The starting design is an antibody Fv, a paired heavy and light variable domain, set against a bacterial glutaredoxin.

Target: MKKVTVYTMNCCPYCTAAKKLLQQKGLTFEEVLVAEDDDATWKRLEKETGFKSMPQIFIGEKFVGGYTELARLDQSGELDELVK

Starting design: VH: QVQLVQSGAEVKKPGSSVKVSCKASGYSFTNDIMHWVRQAPGQGLEWMGWIYVWDGDTQYNEKFKGRVTITADKSTSTAYMELSSLRSEDTAVYYCARNDGSEMYWGQGTTVTVSS VL: DIQMTQSPSSLSASVGDRVTITCKASQNIRSQLAWYQQKPGKAPKSLISSADNLQSGVPSRFSGSGSGTDFTLTISSLQPEDFATYFCQQKFNDSPTFGQGTKVEIK

The two are predicted to dock like this:
């Protein structure tokens, strides 16, 4: 099983939704909570992924997107394949 | 493909309650968040609250806390917003809206008129 | 709550004009800002997410910029269908709020 990593922020409903979706699928994940004023981490993530919002979700080394992309992968059955 | 279809217009007396429905299709309703937003005549948009449908977790705008209740029925893919103790200033168009993290999809709106 | 203040409240413009609308947040919201267009009697329509990310199907004459507290929506060459009210919204926290709106009217 590949490691799932979820970068989150405080007071983030879609961060909560992403974690709940993974939990409902029985998938373990590491949460990395990014402080609102942690400019370096926010900028590094944007440079790596092109995304400016949270959550940012990785399966192994692969960036898969935010909540919308995770939900779509789950709905298509691709999420189960990606974590293998 | 995402469609949010709301219940019809309502005329209410002050002090009563209104319950607006929002039927969703075209996405995974149960694993998503539904927002409620209102707009008084000639005014801006005002966020009322949201619900995470799966577990019923809610967050409300403090302005409406104590008067607003947001619920969802997973079996019918329908969200509800109930506003109690209606006042004339609650006259507005009420929208349900789904935010998929990047885009907001809106219902057609439900006009609620509060008058004596 | 995070307050969102738009400027101007209204403006008059001609077809072909460059239109600039600003939105100011009461605190740092990074890039967690969306822009919407609303025509009379209609629900709002998404234009821009994450401050500068143009939504699918939105004409390229629309653009967004800014981060932190100061944000701008620009229409490079106003078209007849662009006469509408525009709203910003912060999505930084679990209690999202809207700006008061900017009405763009025909001159």
């Amino acid at each position: 099983m590949k490691k799932v990593t979820v970068y989150t922020m405080n007071c983030c409903p879609y961060c909560t939704a992403a974690k709940k979706l993974l939990q409902q699928k029985g998938l373990t994940f590491e949460e990395v909570l990014v402080a609102e004023d942690d400019d370096a981490t926010w900028k590094r993530l944007e440079k790596e992924t092109g995304f400016k919002s949270m959550p940012q979700i990785f399966i192994g080394e692969k960036f898969v997107g935010g909540y919308t992309e995770l939900a779509r992968l789950d709905q298509s059955g691709e999420l189960d394949e990606l974590v293998k | 493909q995402v469609q949010l279809v709301q219940s019809g217009a309502e005329v209410k007396k002050p002090g009563s309650s209104v319950k607006v429905s929002c039927k969703a299709s075209g996405y995974s309703f149960t694993n998503d968040i539904m927002h409620w937003v209102r707009q008084a005549p000639g005014q801006g948009l005002e966020w009322m609250g949201w619900i995470y449908v799966w577990d019923g977790d809610t967050q409300y705008n403090e302005k409406f806390k104590g008067r607003v209740t947001i619920t969802a029925d997973k079996s019918t893919s329908t969200a509800y917003m109930e506003l109690s103790s209606l006042r004339s200033e609650d006259t507005a168009v009420y929208y349900c809206a789904r935010n998929d993290g990047s885009e907001m999809y809106w219902g057609q709106g439900t006009t609620v008129t509060v008058s004596s | 709550d995070i307050q969102m203040t738009q400027s101007p409240s209204s403006l008059s413009a001609s077809v072909g004009d460059r239109v600039t609308i600003t939105c100011k947040a009461s605190q740092n919201i990074r890039s967690q800002l969306a822009w919407y267009q609303q025509k009379p009697g209609k629900a709002p329509k998404s234009l821009i997410s994450s401050a500068d990310n143009l939504q699918s199907g939105v004409p390229s004459r629309f653009s967004g910029s800014g981060s932190g507290t100061d944000f701008t929506l620009t229409i490079s060459s106003l078209q007849p269908e662009d006469f509408a009210t525009y709203f910003c919204q912060q999505k930084f926290n679990d209690s999202p709020t809207f700006g008061q709106g900017t009405k763009v009217e025909i001159k």

Structures and binding effects here are all model predictions, and experiments might show something different. Numbering is sequential along each chain. Antibody residues are labelled heavy or light, and all others belong to the target.

The heavy chain covers Pro13 and Tyr14 and reaches across to Lys20, Gln24, Tyr67 and Thr68. The light chain sits alongside, meeting Met9, Cys11, Trp42 and the charged Asp39 and Lys52. Each set of swaps is made on the working design, the best so far, and compared with it.

## Design 1: heavy 53 and 99

Q: What happens when heavy valine 53 goes to isoleucine and heavy asparagine 99 to aspartate? The valine has no steady target contact, while the asparagine lies against Tyr14 and hydrogen-bonds to it through its backbone.

A: Computed binding goes up, and this becomes the working design. Heavy Ile53 still makes no steady contact and heavy Asp99 keeps the same ones, so the contacts don't explain the gain.

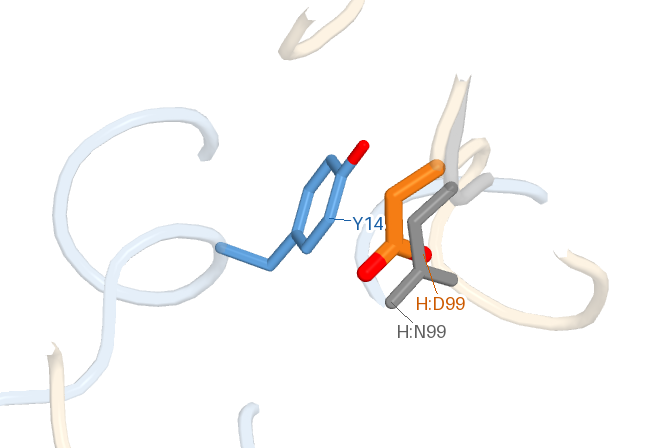
Heavy asparagine 99 to aspartate beside Tyr14, with the old side chain gray, the new one orange and the target blue. Throughout, dashed lines are the polar contacts of just the one model drawn; the text follows the consensus of the predictions, so the two can differ.

## Design 2: heavy 33 and 100

Q: How about heavy isoleucine 33 to tryptophan, with heavy aspartate 100 to alanine? The isoleucine rests on Pro13 and Tyr14, and the aspartate's backbone bonds to Thr68.

A: Computed binding holds level, so neither swap is kept. Heavy Trp33 additionally reaches Ala17 and Tyr67, and heavy Ala100 retains the backbone bond. Heavy Tyr52 gains a bond to Tyr67 but leaves Lys20, so gains and losses may cancel.

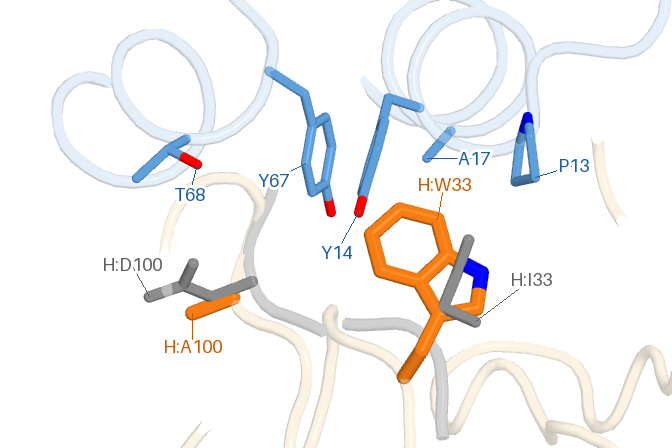
Heavy isoleucine 33 to tryptophan and aspartate 100 to alanine, with Pro13, Tyr14, Ala17, Tyr67 and Thr68.

## Design 3: heavy 52 and 55

Q: Heavy Tyr52 lies against Ala17 and Lys20, and heavy Asp55 forms a salt bridge with Lys20. What follows from heavy tyrosine 52 to arginine and heavy aspartate 55 to asparagine?

A: Computed binding goes down. Heavy Arg52 turns to Pro13 and Thr16, while heavy Asn55 only grazes Lys20. Removing a negative charge and adding a positive one probably suits that lysine poorly.

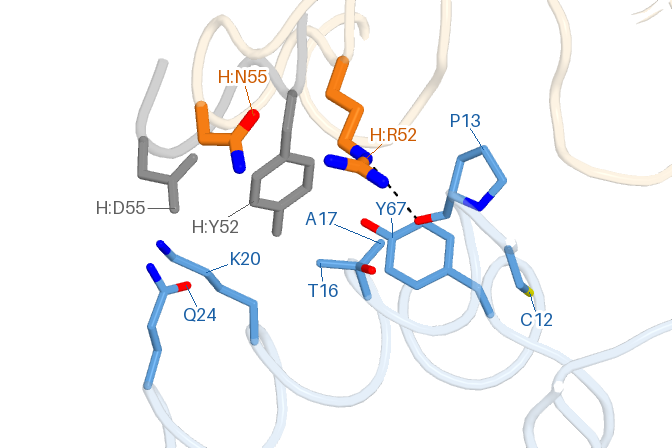
Heavy tyrosine 52 to arginine and aspartate 55 to asparagine, near Pro13, Thr16, Ala17 and Lys20.

## Design 4: heavy 57 and light 50

Q: What about heavy aspartate 57 to asparagine, plus light serine 50 to leucine? This aspartate also pairs with Lys20, and the serine brushes Lys52 and Ser53.

A: The pair sends computed binding down. Light Leu50 makes a backbone bond to Lys52, but heavy Asn57 has no steady contact and heavy Tyr52 slips off Lys20. A lost salt bridge is again a plausible cause.

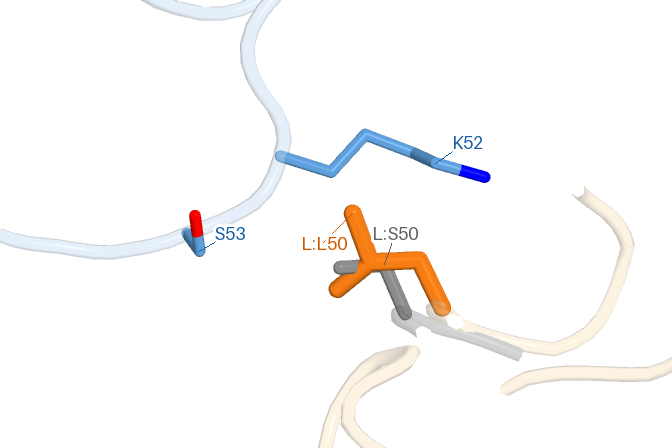
Light serine 50 to leucine, with Lys52 and Ser53.

## Design 5: heavy 101

Q: Heavy Gly101 hardly reaches Tyr14 and Thr68. What does heavy glycine 101 to serine do?

A: Computed binding stays about the same, and the glycine remains. The serine touches Tyr14 and hydrogen-bonds to Thr68, but that bond may simply replace one to water.

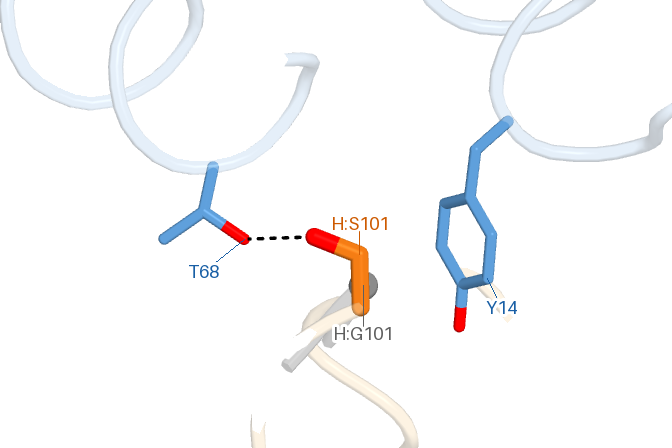
Heavy glycine 101 to serine, with Tyr14 and Thr68.

## Design 6: heavy 31

Q: What comes of heavy asparagine 31 to leucine, where the backbone bonds to Tyr67?

A: There is no real change in computed binding, and the swap is dropped. Leucine makes the same bond, as might be expected of a main-chain contact.

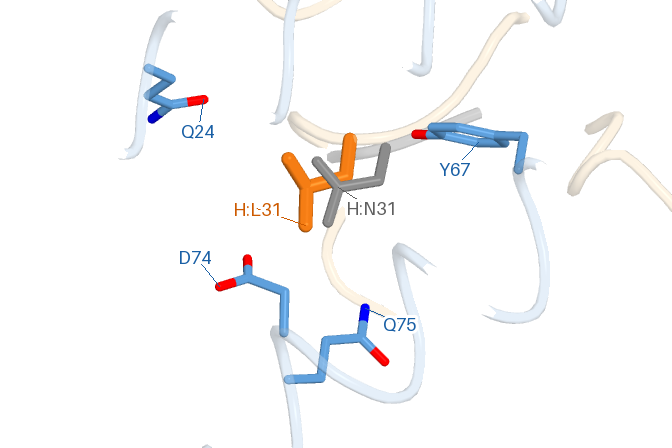
Heavy asparagine 31 to leucine, near Gln24, Tyr67, Asp74 and Gln75.

## Design 7: heavy 54

Q: Heavy Trp54 leans on Gln24. How does heavy tryptophan 54 to tyrosine fare?

A: Computed binding is essentially unmoved, so tryptophan stays. Tyrosine also leans on Gln24, suggesting that either flat ring serves.

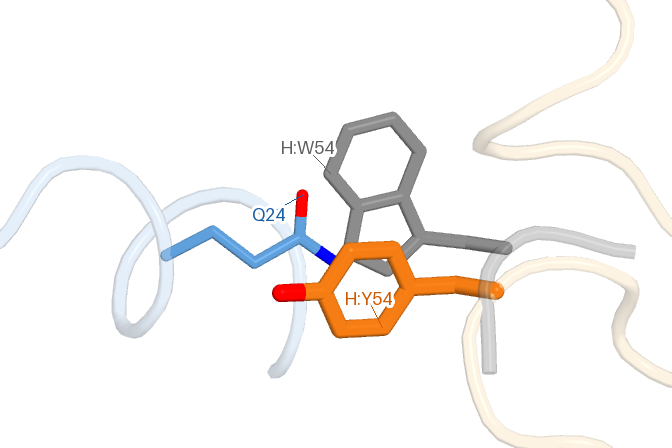
Heavy tryptophan 54 to tyrosine, beside Gln24.

## Design 8: heavy 100 and light 92

Q: What if heavy aspartate 100 goes to isoleucine and light phenylalanine 92 to tryptophan? The aspartate has its backbone bond to Thr68, and the phenylalanine contacts Met9 and Glu36.

A: Computed binding goes up, and both swaps join the working design. Heavy Ile100 keeps the bond and nestles against Thr68, while light Trp92 extends to Trp42. Heavy Ser102 also gains a bond to Thr68. Burying more nonpolar surface likely helps, though the credit can't be divided.

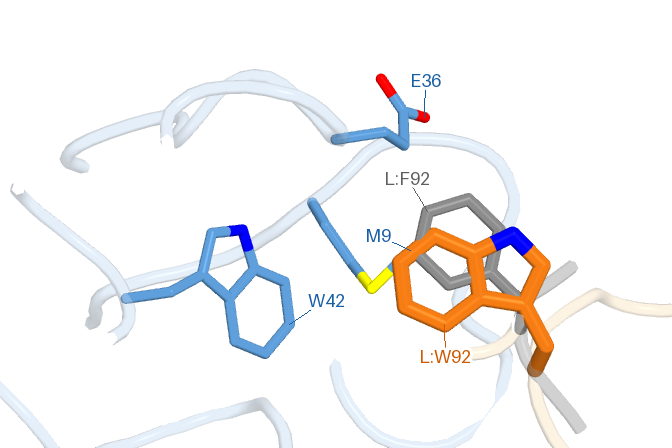
Light phenylalanine 92 to tryptophan, with Met9, Glu36 and Trp42.

## Design 9: light 30 and 93

Q: What is the effect of light arginine 30 to proline and light asparagine 93 to alanine? The arginine pairs with Asp39, bonds to the Glu36 backbone and lies on Trp42. The asparagine skims Cys11 and Pro13.

A: Computed binding goes down sharply, and the antibody can't be placed reliably, leaving no new contacts to read. The arginine is the likelier loss, since proline offers neither its charge nor its reach.

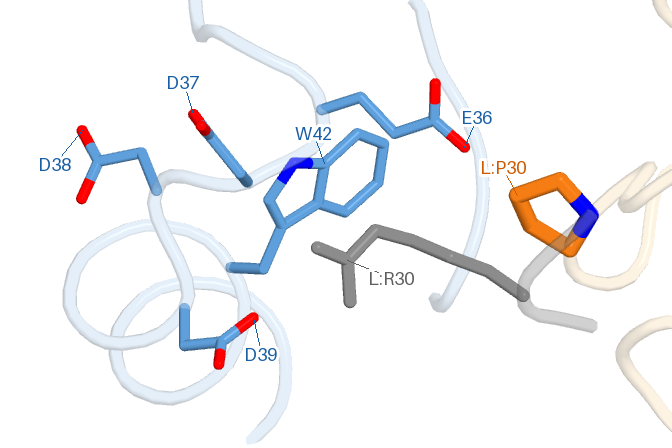
Light arginine 30 to proline, near Glu36, Asp39 and Trp42.

## Design 10: heavy 100 and light 94

Q: Heavy Ile100 sits against Thr68, and light Asp94 touches Cys11 and Pro13, bonding backbone to backbone with Cys11. What about heavy isoleucine 100 to asparagine and light aspartate 94 to valine?

A: Down goes computed binding, by a large margin. Light Val94 preserves the contacts, but heavy Asn100 keeps only its backbone bond to Thr68, and heavy Tyr52 loses Pro13 and Thr16. Lost packing may contribute, though the valine could matter too.

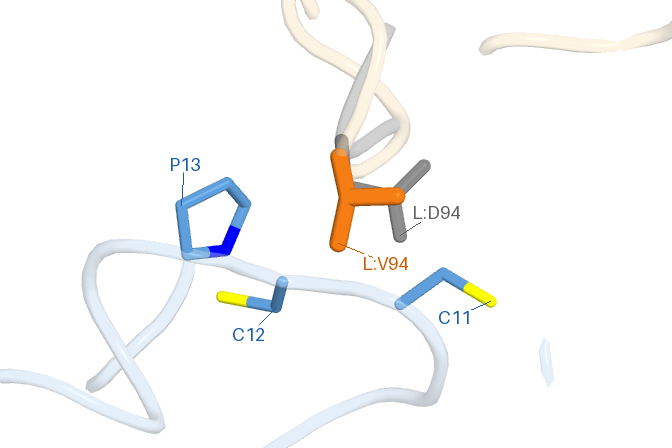
Light aspartate 94 to valine, with Cys11, Cys12 and Pro13.

## Design 11: heavy 101 and 102

Q: How do heavy glycine 101 to asparagine and heavy serine 102 to asparagine turn out? The glycine grazes Tyr14 and Thr68, and the serine bonds to Thr68 through both backbone and side chain.

A: Computed binding goes down. Heavy Asn101 engages Thr68, but heavy Asn102 and heavy Ile100 lose their bonds to it, and heavy Asp99 loses a bond to Tyr14. The loop seems to settle less favorably.

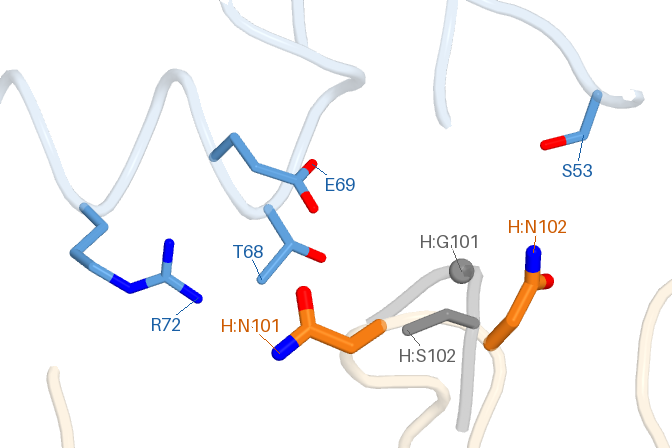
Heavy glycine 101 and serine 102, each to asparagine, near Ser53 and Thr68, with the old antibody laid onto the new pose.

## Design 12: heavy 99 and 101

Q: By now heavy Asp99 lies against Tyr14 and bonds to it through its side chain, with heavy Gly101 just brushing Tyr14 and Thr68. What of heavy aspartate 99 to glutamate and heavy glycine 101 to alanine?

A: These swaps take computed binding down. Heavy Glu99 touches Tyr14 without the bond, perhaps because it is too long. Heavy Ala101 gains a backbone bond to Thr68, but both its neighbors lose theirs.

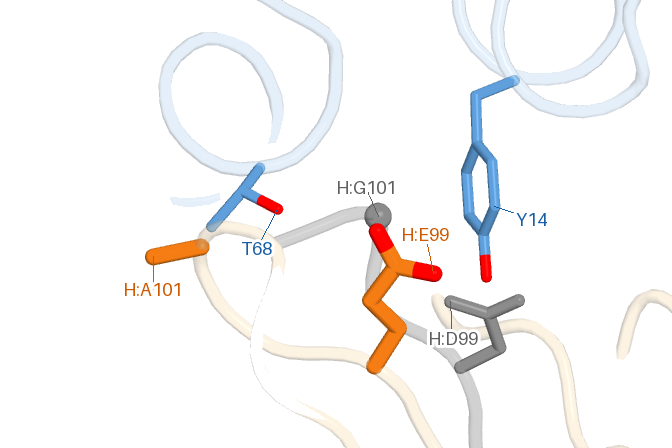
Heavy aspartate 99 to glutamate and glycine 101 to alanine, with Tyr14 and Thr68.

## Design 13: heavy 99 and light 30

Q: What happens with heavy aspartate 99 to asparagine and light arginine 30 to tyrosine? The aspartate engages Tyr14, and the arginine meets Glu36, Asp39 and Trp42.

A: Computed binding goes far down, with no dependable placement. The starting design sat on the target with heavy Asn99, so suspicion falls mainly on losing the arginine's charge beside an acidic patch.

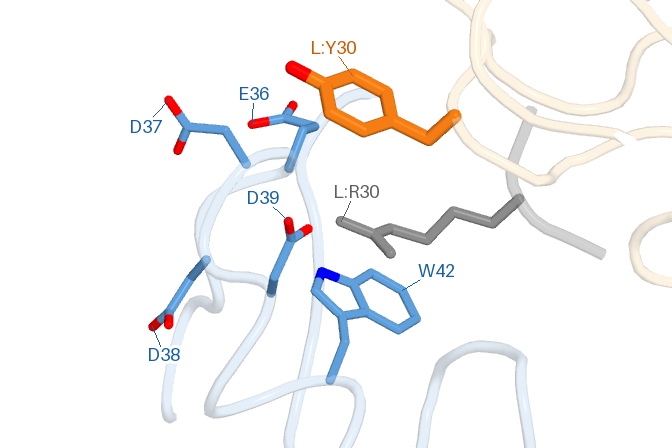
Light arginine 30 to tyrosine, near Glu36, Asp39 and Trp42.

## Design 14: heavy 99 and light 31

Q: Heavy Asp99 bonds to Tyr14, and light Ser31 rests against Lys52. Where do heavy aspartate 99 to serine and light serine 31 to isoleucine lead?

A: They drive computed binding steeply down, and the pose is too uncertain to interpret. Serine might fall short of Tyr14, or isoleucine might crowd Lys52.

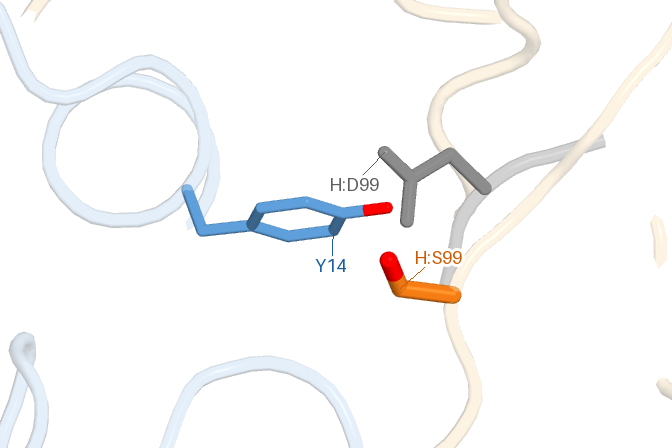
Heavy aspartate 99 to serine, beside Tyr14.

## Design 15: heavy 101

Q: What does heavy glycine 101 to phenylalanine do, given the glycine's faint contact with Tyr14 and Thr68?

A: Computed binding goes up greatly, making this the working design. The ring settles against Tyr14 and Ser53, plausibly filling space that serine, alanine and asparagine could not. Elsewhere, heavy Tyr27 and heavy Ser28 reach Gln75, while the light chain gives up bonds to Tyr14 and Lys52.

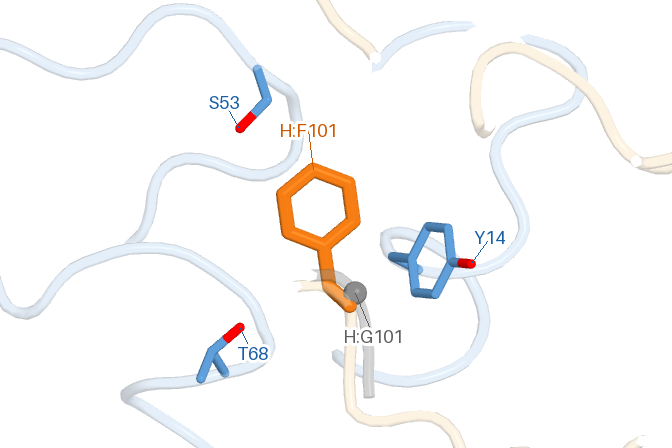
Heavy glycine 101 to phenylalanine, with Tyr14, Ser53 and Thr68.

## Design 16: heavy 28 and 102

Q: How about heavy serine 28 to asparagine and heavy serine 102 to asparagine? The first serine's backbone bonds to Gln75, and the second touches and bonds to Thr68.

A: Computed binding goes down a long way. Heavy Asn102 holds Thr68 and adds a bond to Glu69, but heavy Asn28 loses Gln75 and only skims Asp74. Heavy Tyr52 also leaves Pro13, so a wider shift may be responsible.

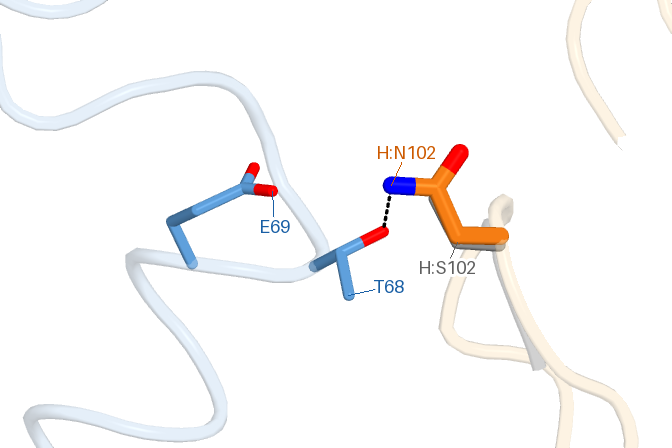
Heavy serine 102 to asparagine, with Thr68 and Glu69.

## What the predictions favor

Design 15 is the best overall, with computed binding far above the start and a confidently modelled interface. It carries heavy Ile53, heavy Asp99, heavy Ile100, heavy Phe101 and light Trp92.

Final design: VH: QVQLVQSGAEVKKPGSSVKVSCKASGYSFTNDIMHWVRQAPGQGLEWMGWIYIWDGDTQYNEKFKGRVTITADKSTSTAYMELSSLRSEDTAVYYCARDIFSEMYWGQGTTVTVSS VL: DIQMTQSPSSLSASVGDRVTITCKASQNIRSQLAWYQQKPGKAPKSLISSADNLQSGVPSRFSGSGSGTDFTLTISSLQPEDFATYFCQQKWNDSPTFGQGTKVEIK

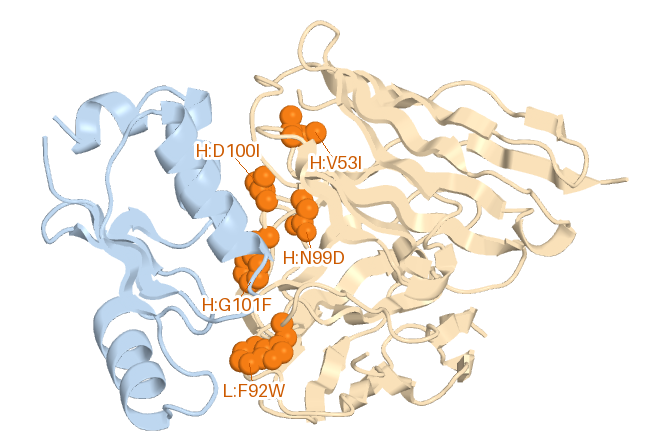
The whole final complex, with the target pale blue, the antibody pale orange and side chains that differ from the start as orange spheres.

The predictions favor close, largely nonpolar cover around Pro13 and Tyr14. The clearest lesson is an aromatic ring at heavy 101, the only gain traced to a single swap. Heavy Ile33, heavy Trp50 and heavy Tyr52 cover Pro13, while heavy Asp99 supplies a short polar partner for Tyr14.

Nearby, the preferred arrangement has hydrophobic heavy Ile100 against Tyr67, Thr68, Ala71 and Arg72, small heavy Ser102 bonding to Thr68, and broad light Trp92 spanning Met9, Glu36 and Trp42. Opposite charges complete the fit: heavy Asp55 and heavy Asp57 for Lys20, light Asp52 for Lys52, and light Arg30 for Asp39. Heavy 31 and heavy 54 each tolerate the alternative tried.

Judging from paired swaps, the predictions argue against replacing light Arg30, neutralizing the acids beside Lys20, moving away from heavy Asp99, or putting asparagine at heavy 100 or heavy 102.